Substitutions in a minibinder against a DUF4314 domain-containing protein

The target is a DUF4314 domain-containing protein from Phyllobacteriaceae.

Target sequence: MLDPLYRAGDRLELVHMPDDPSPIPVGTKGTVAMDSTHIGKGRWQTAMKWDNGRTLSIVSPEDKVRILPNDEDSSVAPNDI

Starting binder sequence: LNEDVDPSKPLRLRLRGVELEVRLMREDGLWVLRVPVEVSPGRWEVFEVRSPRLTRAAADRLAAAVERRVGVPAEMIYPPPQ

Backbone model:
Amino acid sequence: MLDPLYRAGDRLELVHMPDDPSPIPVGTKGTVAMDSTHIGKGRWQTAMKWDNGRTLSIVSPEDKVRILPNDEDSSVAPNDI
Amino acid sequence: LNEDVDPSKPLRLRLRGVELEVRLMREDGLWVLRVPVEVSPGRWEVFEVRSPRLTRAAADRLAAAVERRVGVPAEMIYPPPQ
Repeated sequence: MLDPLYRAGDRLELVHMPDDPSPIPVGTKGTVAMDSTHIGKGRWQTAMKWDNGRTLSIVSPEDKVRILPNDEDSSVAPNDI
Repeated sequence: LNEDVDPSKPLRLRLRGVELEVRLMREDGLWVLRVPVEVSPGRWEVFEVRSPRLTRAAADRLAAAVERRVGVPAEMIYPPPQ
């Protein structure tokens, strides 16, 4: 089994969501609701609880997000792409 | 005609007064509808329907699957005509 792309509890910020009729606004933050699900052909669906109340899931790699650091174990986490 | 779903408009599923957004995709010549649902506290499951045509009947199957799993009413919300 593949490790999930994102895990439940991860904090993400939306960077880019193409091709959705009502996309999540760029810059919106949210929490991953469940571990990412591989949906074939290298794509992953990730259930989200966005801070603005939306629940639209993301599909990687088409949708772009950035992982938000918490006060987690690493003090040298990379701060770029 | 009135049974077709417009893929350019968002679909939502109402469950206990909450509207959950349904992700619509094309995969292998099929329409695929997916919605993640918190079926019990802390437990999430992704529900999926695949259909060659995007119809209300197909989308209603998604709501029926959620209702069956969760044990409470679930209904598709179709956007009104613009």

Every structure and effect described here comes from computational prediction, and none has been measured.

Step 1. E21N with R23F is predicted to be strongly deleterious. In the starting binder, strand residue E21 forms a salt bridge with target R54, and R23, on the next strand, forms salt bridges with target D20 and D63. Both also hydrogen-bond to the target backbone. The variant has no reliable docked position, plausibly because both charges are gone, and is discarded.

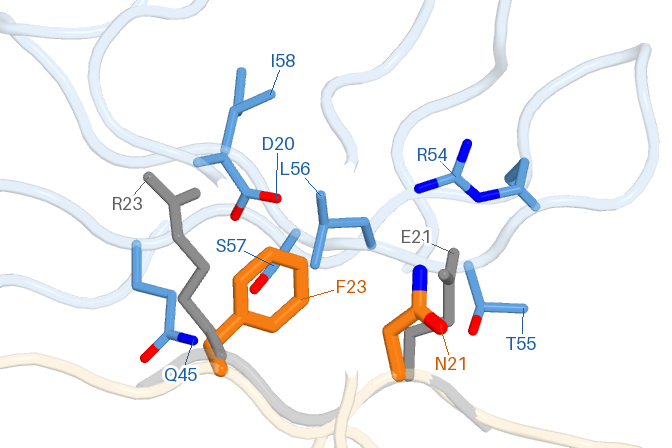
E21N and R23F overlaid on the parent's pose near target D20 and R54 to I58, with old side chains gray, new ones orange and target residues blue. In every panel, a dashed line is a polar contact in that particular model; a bond that most other predictions lack is treated as absent in the text.

Step 2. With E21K and E45D, predicted affinity is far lower. The model cannot place this binder with confidence. Binder E45 has no steady target contact, so suspicion falls on the lysine, which would bring a positive charge to target R54.

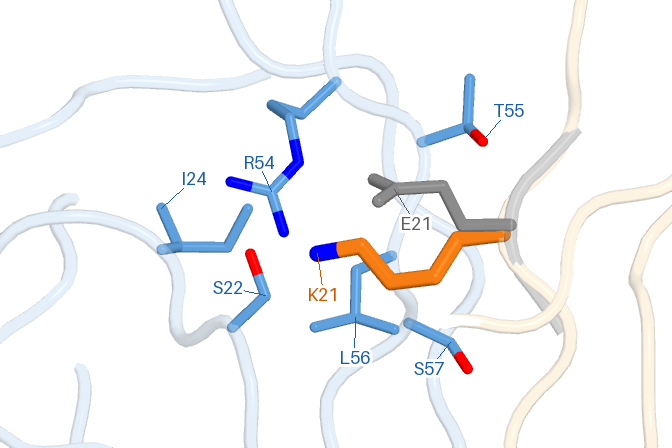
E21K overlaid on the parent's pose beside target R54, T55, L56 and S57.

Step 3. The pair E21A and R23Q makes the binder much less likely to bind, by the model. Again no dependable complex emerges. Alanine cannot hydrogen-bond through its side chain, and glutamine lacks the charge to pair with target D20 and D63, though their separate costs are unknown.

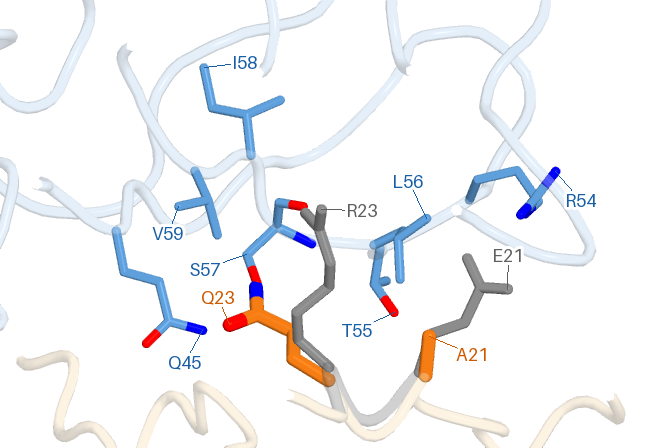
E21A and R23Q overlaid on the parent's pose along target R54 to V59.

Step 4. P10V with M25F is predicted to be highly damaging. In the parent sequence, loop residue P10 rests against target S22 and strand residue M25 against target V59. The variant's placement is uncertain. A rigid ring may not fit where methionine does, or the loop may need its proline.

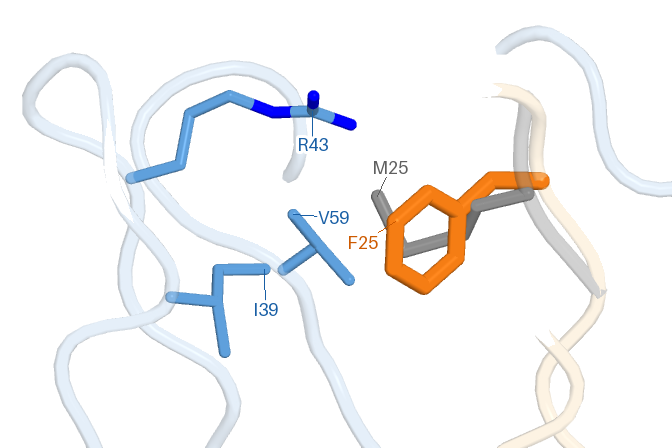
M25F overlaid on the parent's pose near target I39, R43 and V59.

Step 5. E21D is predicted to be beneficial. Aspartate keeps the salt bridge to target R54, the packing on R54 and L56 and the hydrogen bonds with T55, while losing a hydrogen bond to the L56 backbone. No new contact explains the gain, but a shorter side chain may hold the same charge in place with less freedom to move. This variant becomes the parent sequence.

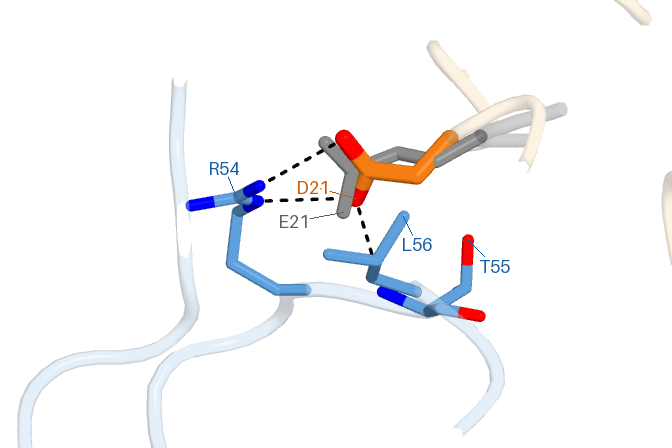
E21D beside target R54, T55 and L56.

Step 6. Predicted affinity is higher with L20W and E48T. On the binder strand that carries D21, L20 only grazes target T55, whereas the larger tryptophan packs against it. Binder position 48 has no steady contact before or after. The added packing is a plausible cause, although the substitutions are not tested apart. Both are carried forward.

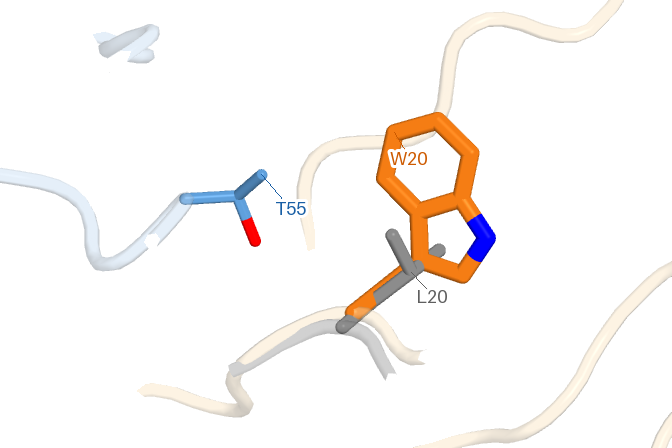
L20W beside target T55.

Step 7. V5F with L24R is predicted to be advantageous. Binder loop position 5 makes no steady contact either way. Strand residue L24 scarcely reaches target D20, while R24 hydrogen-bonds to it through its own backbone and packs on target P21. Elsewhere, binder W20 gains packing on target A47 and K49, binder P10 moves from target S22 to R54, and binder W44 loses target A33 and K49. The gain may reflect this wider adjustment, and both substitutions join the parent sequence.

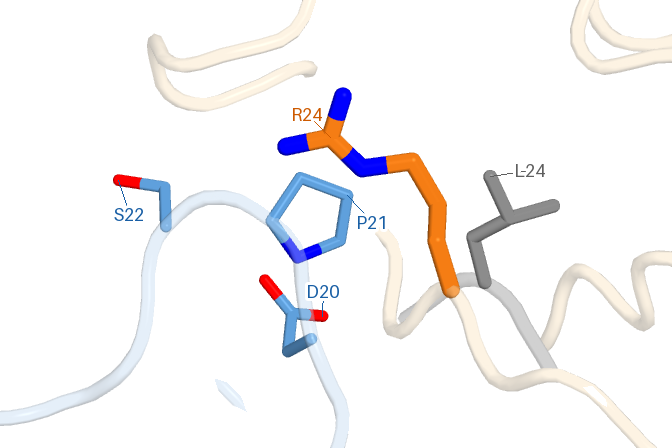
L24R beside target D20, P21 and S22.

Step 8. Combining W20F and D21Y gives a far lower predicted affinity. Binder W20 covers target A33, A47, K49 and T55, but the smaller phenylalanine only brushes T55. Tyrosine at 21 still packs on target R54 and L56, yet loses the salt bridge and the side-chain hydrogen bonds to the target backbone. Either loss could matter, and neither substitution is kept.

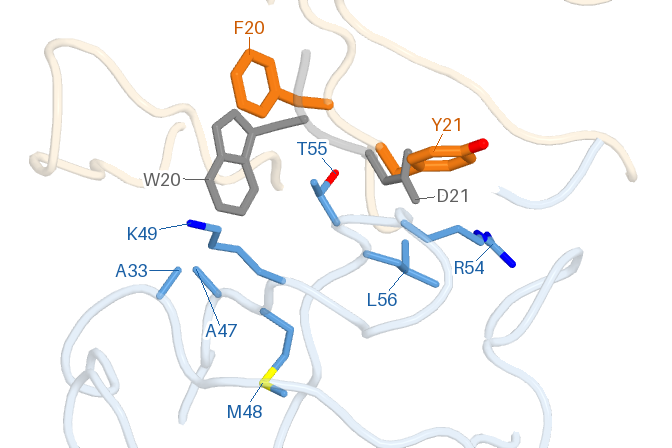
W20F and D21Y near target A33, A47, K49, R54, T55 and L56.

Step 9. D21Y alone is predicted to be severely deleterious. Tyrosine retains packing on target R54, T55 and L56, and its backbone still hydrogen-bonds to T55. The salt bridge to R54 and the side-chain bonds to the T55 and L56 backbone disappear, suggesting that packing cannot replace the carboxylate. Since D21Y suffices for a large drop, the cost of W20F in step 8 remains unknown.

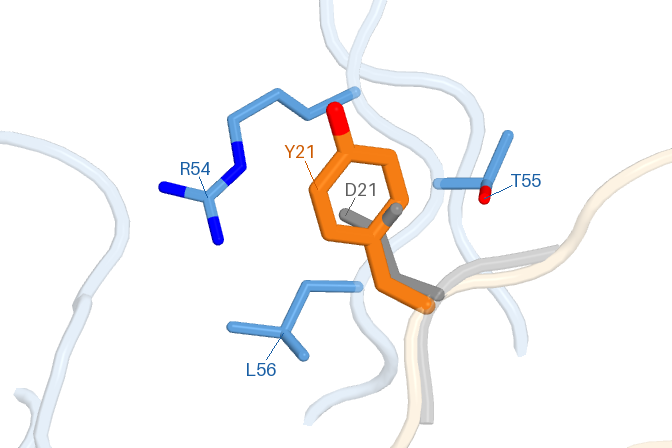
D21Y beside target R54, T55 and L56.

Step 10. M25H leaves the binder far less likely to bind, by the model. In the parent sequence, M25 lies against target D19, V59 and E62. Histidine keeps D19 and V59 but loses E62, and binder W20 loses target A47. These changes are modest for so large an effect, but a flexible, nonpolar chain may fit here better than a polar ring.

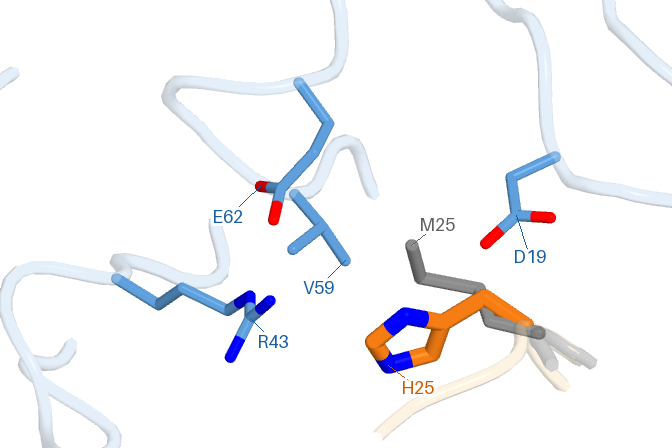
M25H among target D19, R43, V59 and E62.

Step 11. Predicted affinity falls sharply with D21L. The model finds no convincing binding position. Leucine is close to aspartate in shape but can neither pair with target R54 nor hydrogen-bond through its side chain, again pointing to the carboxylate.

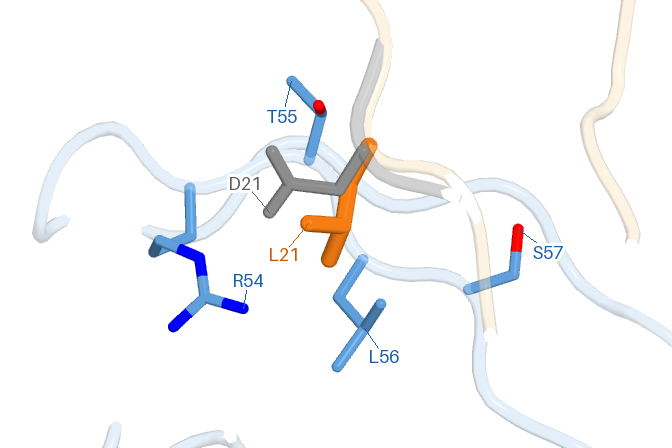
D21L overlaid on the parent's pose beside target R54, T55, L56 and S57.

Step 12. P7N with V22A is predicted to be damaging, though less so than D21L. Both are in binder loops. N7 packs on target P21, which the proline only skims, and position 22 stays in marginal contact with target D20 and L56. Binder W20 loses target A47. The contacts do not clearly explain the decline, and the parent sequence is retained.

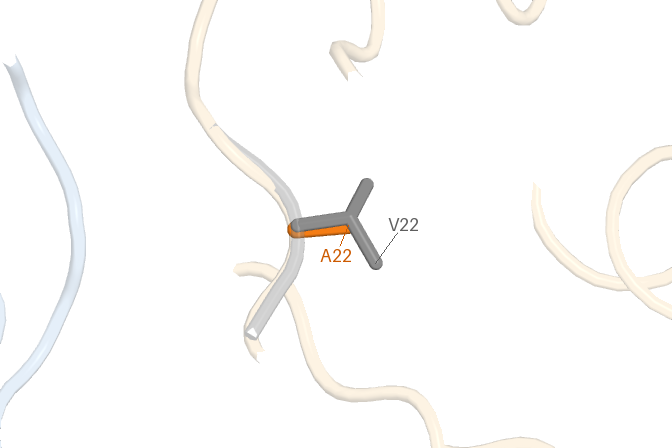
V22A, with no target residue close enough to be drawn.

Step 13. For D21I with P36G, the predicted effect is strongly deleterious. The complex is no longer confidently modelled. Isoleucine removes the charge facing target R54, while glycine removes the proline ring that packs on target A47 from a binder strand. Given steps 9 and 11, losing the aspartate could be enough.

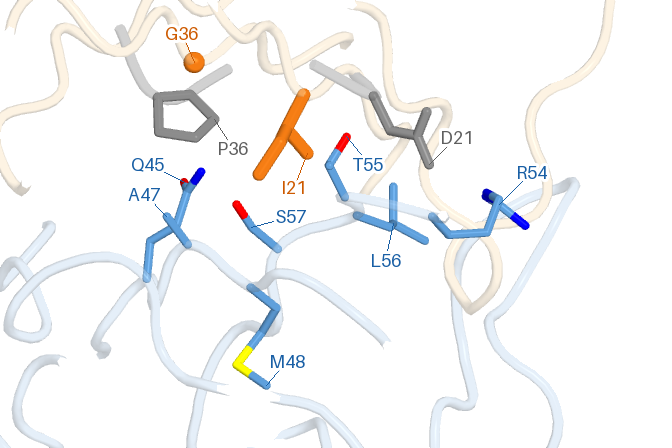
D21I and P36G overlaid on the parent's pose near target Q45, A47 and R54 to S57.

Step 14. R34N makes binding much less likely, by the model. Binder strand residue R34 packs on target I39 and Q45, despite lying near the like charge of target R43. Asparagine keeps the Q45 packing and hydrogen-bonds to target Q45 and S57, but loses I39. The binder also shifts, and its W20 leaves target A47 and K49. Arginine's reach may help set the binder's position, which the new hydrogen bonds apparently cannot make up for.

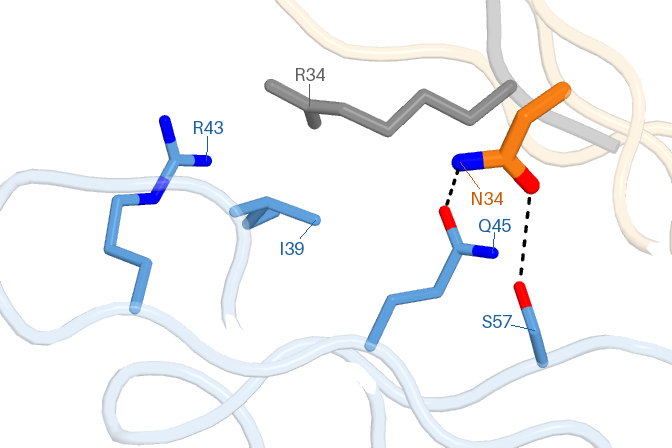
R34N among target I39, R43, Q45 and S57.

Step 15. Predicted affinity is much lower for M25Q with P36V. Like histidine, glutamine at 25 keeps target D19 and V59 but loses E62. Valine at 36 keeps target A47 and adds Q45, while binder W20 loses target A47 and K49. The result fits a preference for methionine at 25, although P36V may share the responsibility.

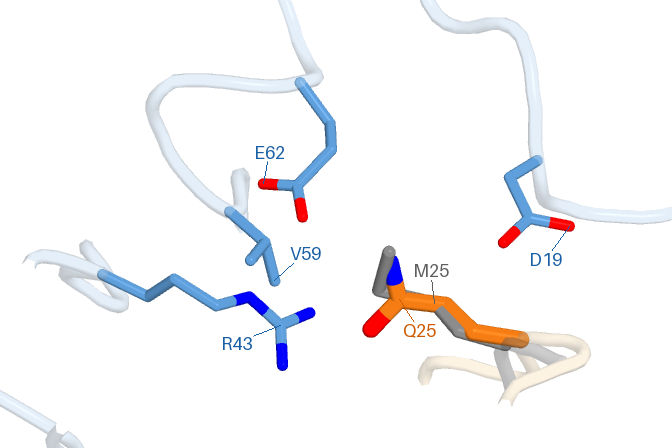
M25Q among target D19, R43, V59 and E62.

Step 16. P10Y with D28Q is predicted to be very damaging. In the parent's loops, P10 packs on target R54 and D28 lightly touches target K41. The variant has no trustworthy docked position. As in step 4, the proline may be needed to shape its loop, but neither step changes it alone.

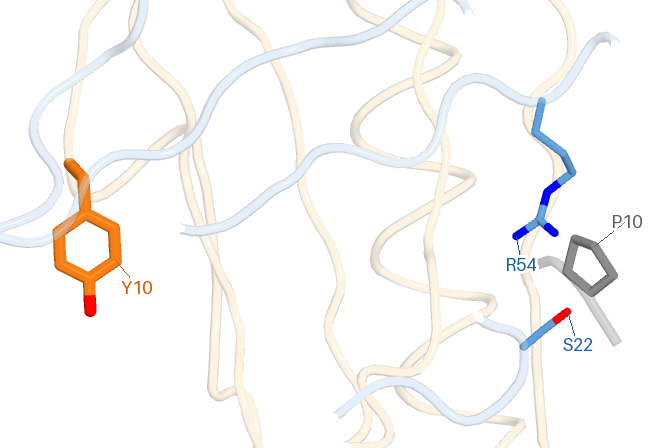
P10Y overlaid on the parent's pose near target S22 and R54.

The best design is the parent sequence from step 7, carrying V5F, L20W, E21D, L24R and E48T. Its interface is confidently modelled, and its predicted affinity is far higher than that of the starting binder.

Final binder sequence: LNEDFDPSKPLRLRLRGVEWDVRRMREDGLWVLRVPVEVSPGRWEVFTVRSPRLTRAAADRLAAAVERRVGVPAEMIYPPPQ

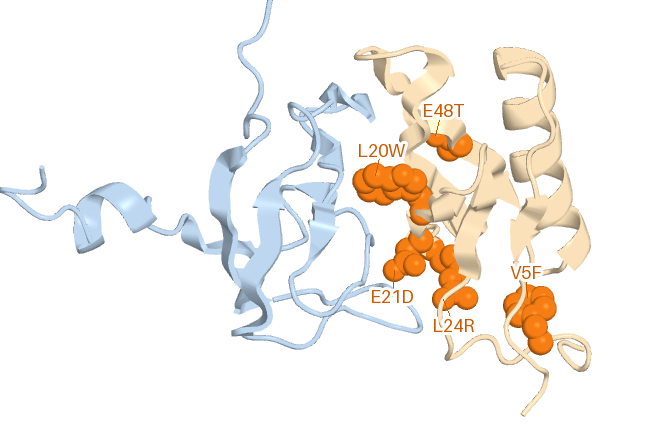
The final complex, with the target pale blue, the binder pale orange and side chains that differ from the start as orange spheres.

Against this target, the predictions most clearly favor an acidic side chain at binder position 21, preferably aspartate, to pair with target R54 and hydrogen-bond to the backbone at T55 and L56. Single substitutions also support flexible, nonpolar methionine at 25, against target D19, V59 and E62, and long arginine at 34, against target I39 and Q45.

With less certainty, since they are only changed in pairs, the predictions favor arginine at binder position 23 for target D20 and D63, tryptophan at 20 to cover target A33, A47, K49 and T55, arginine at 24 beside target D20 and P21, and the prolines at 10 and 36. They disfavor hydrophobic or aromatic replacements at 21, histidine at 25 and shortening 34 to asparagine, and probably also a positive charge facing target R54 or an uncharged residue at 23.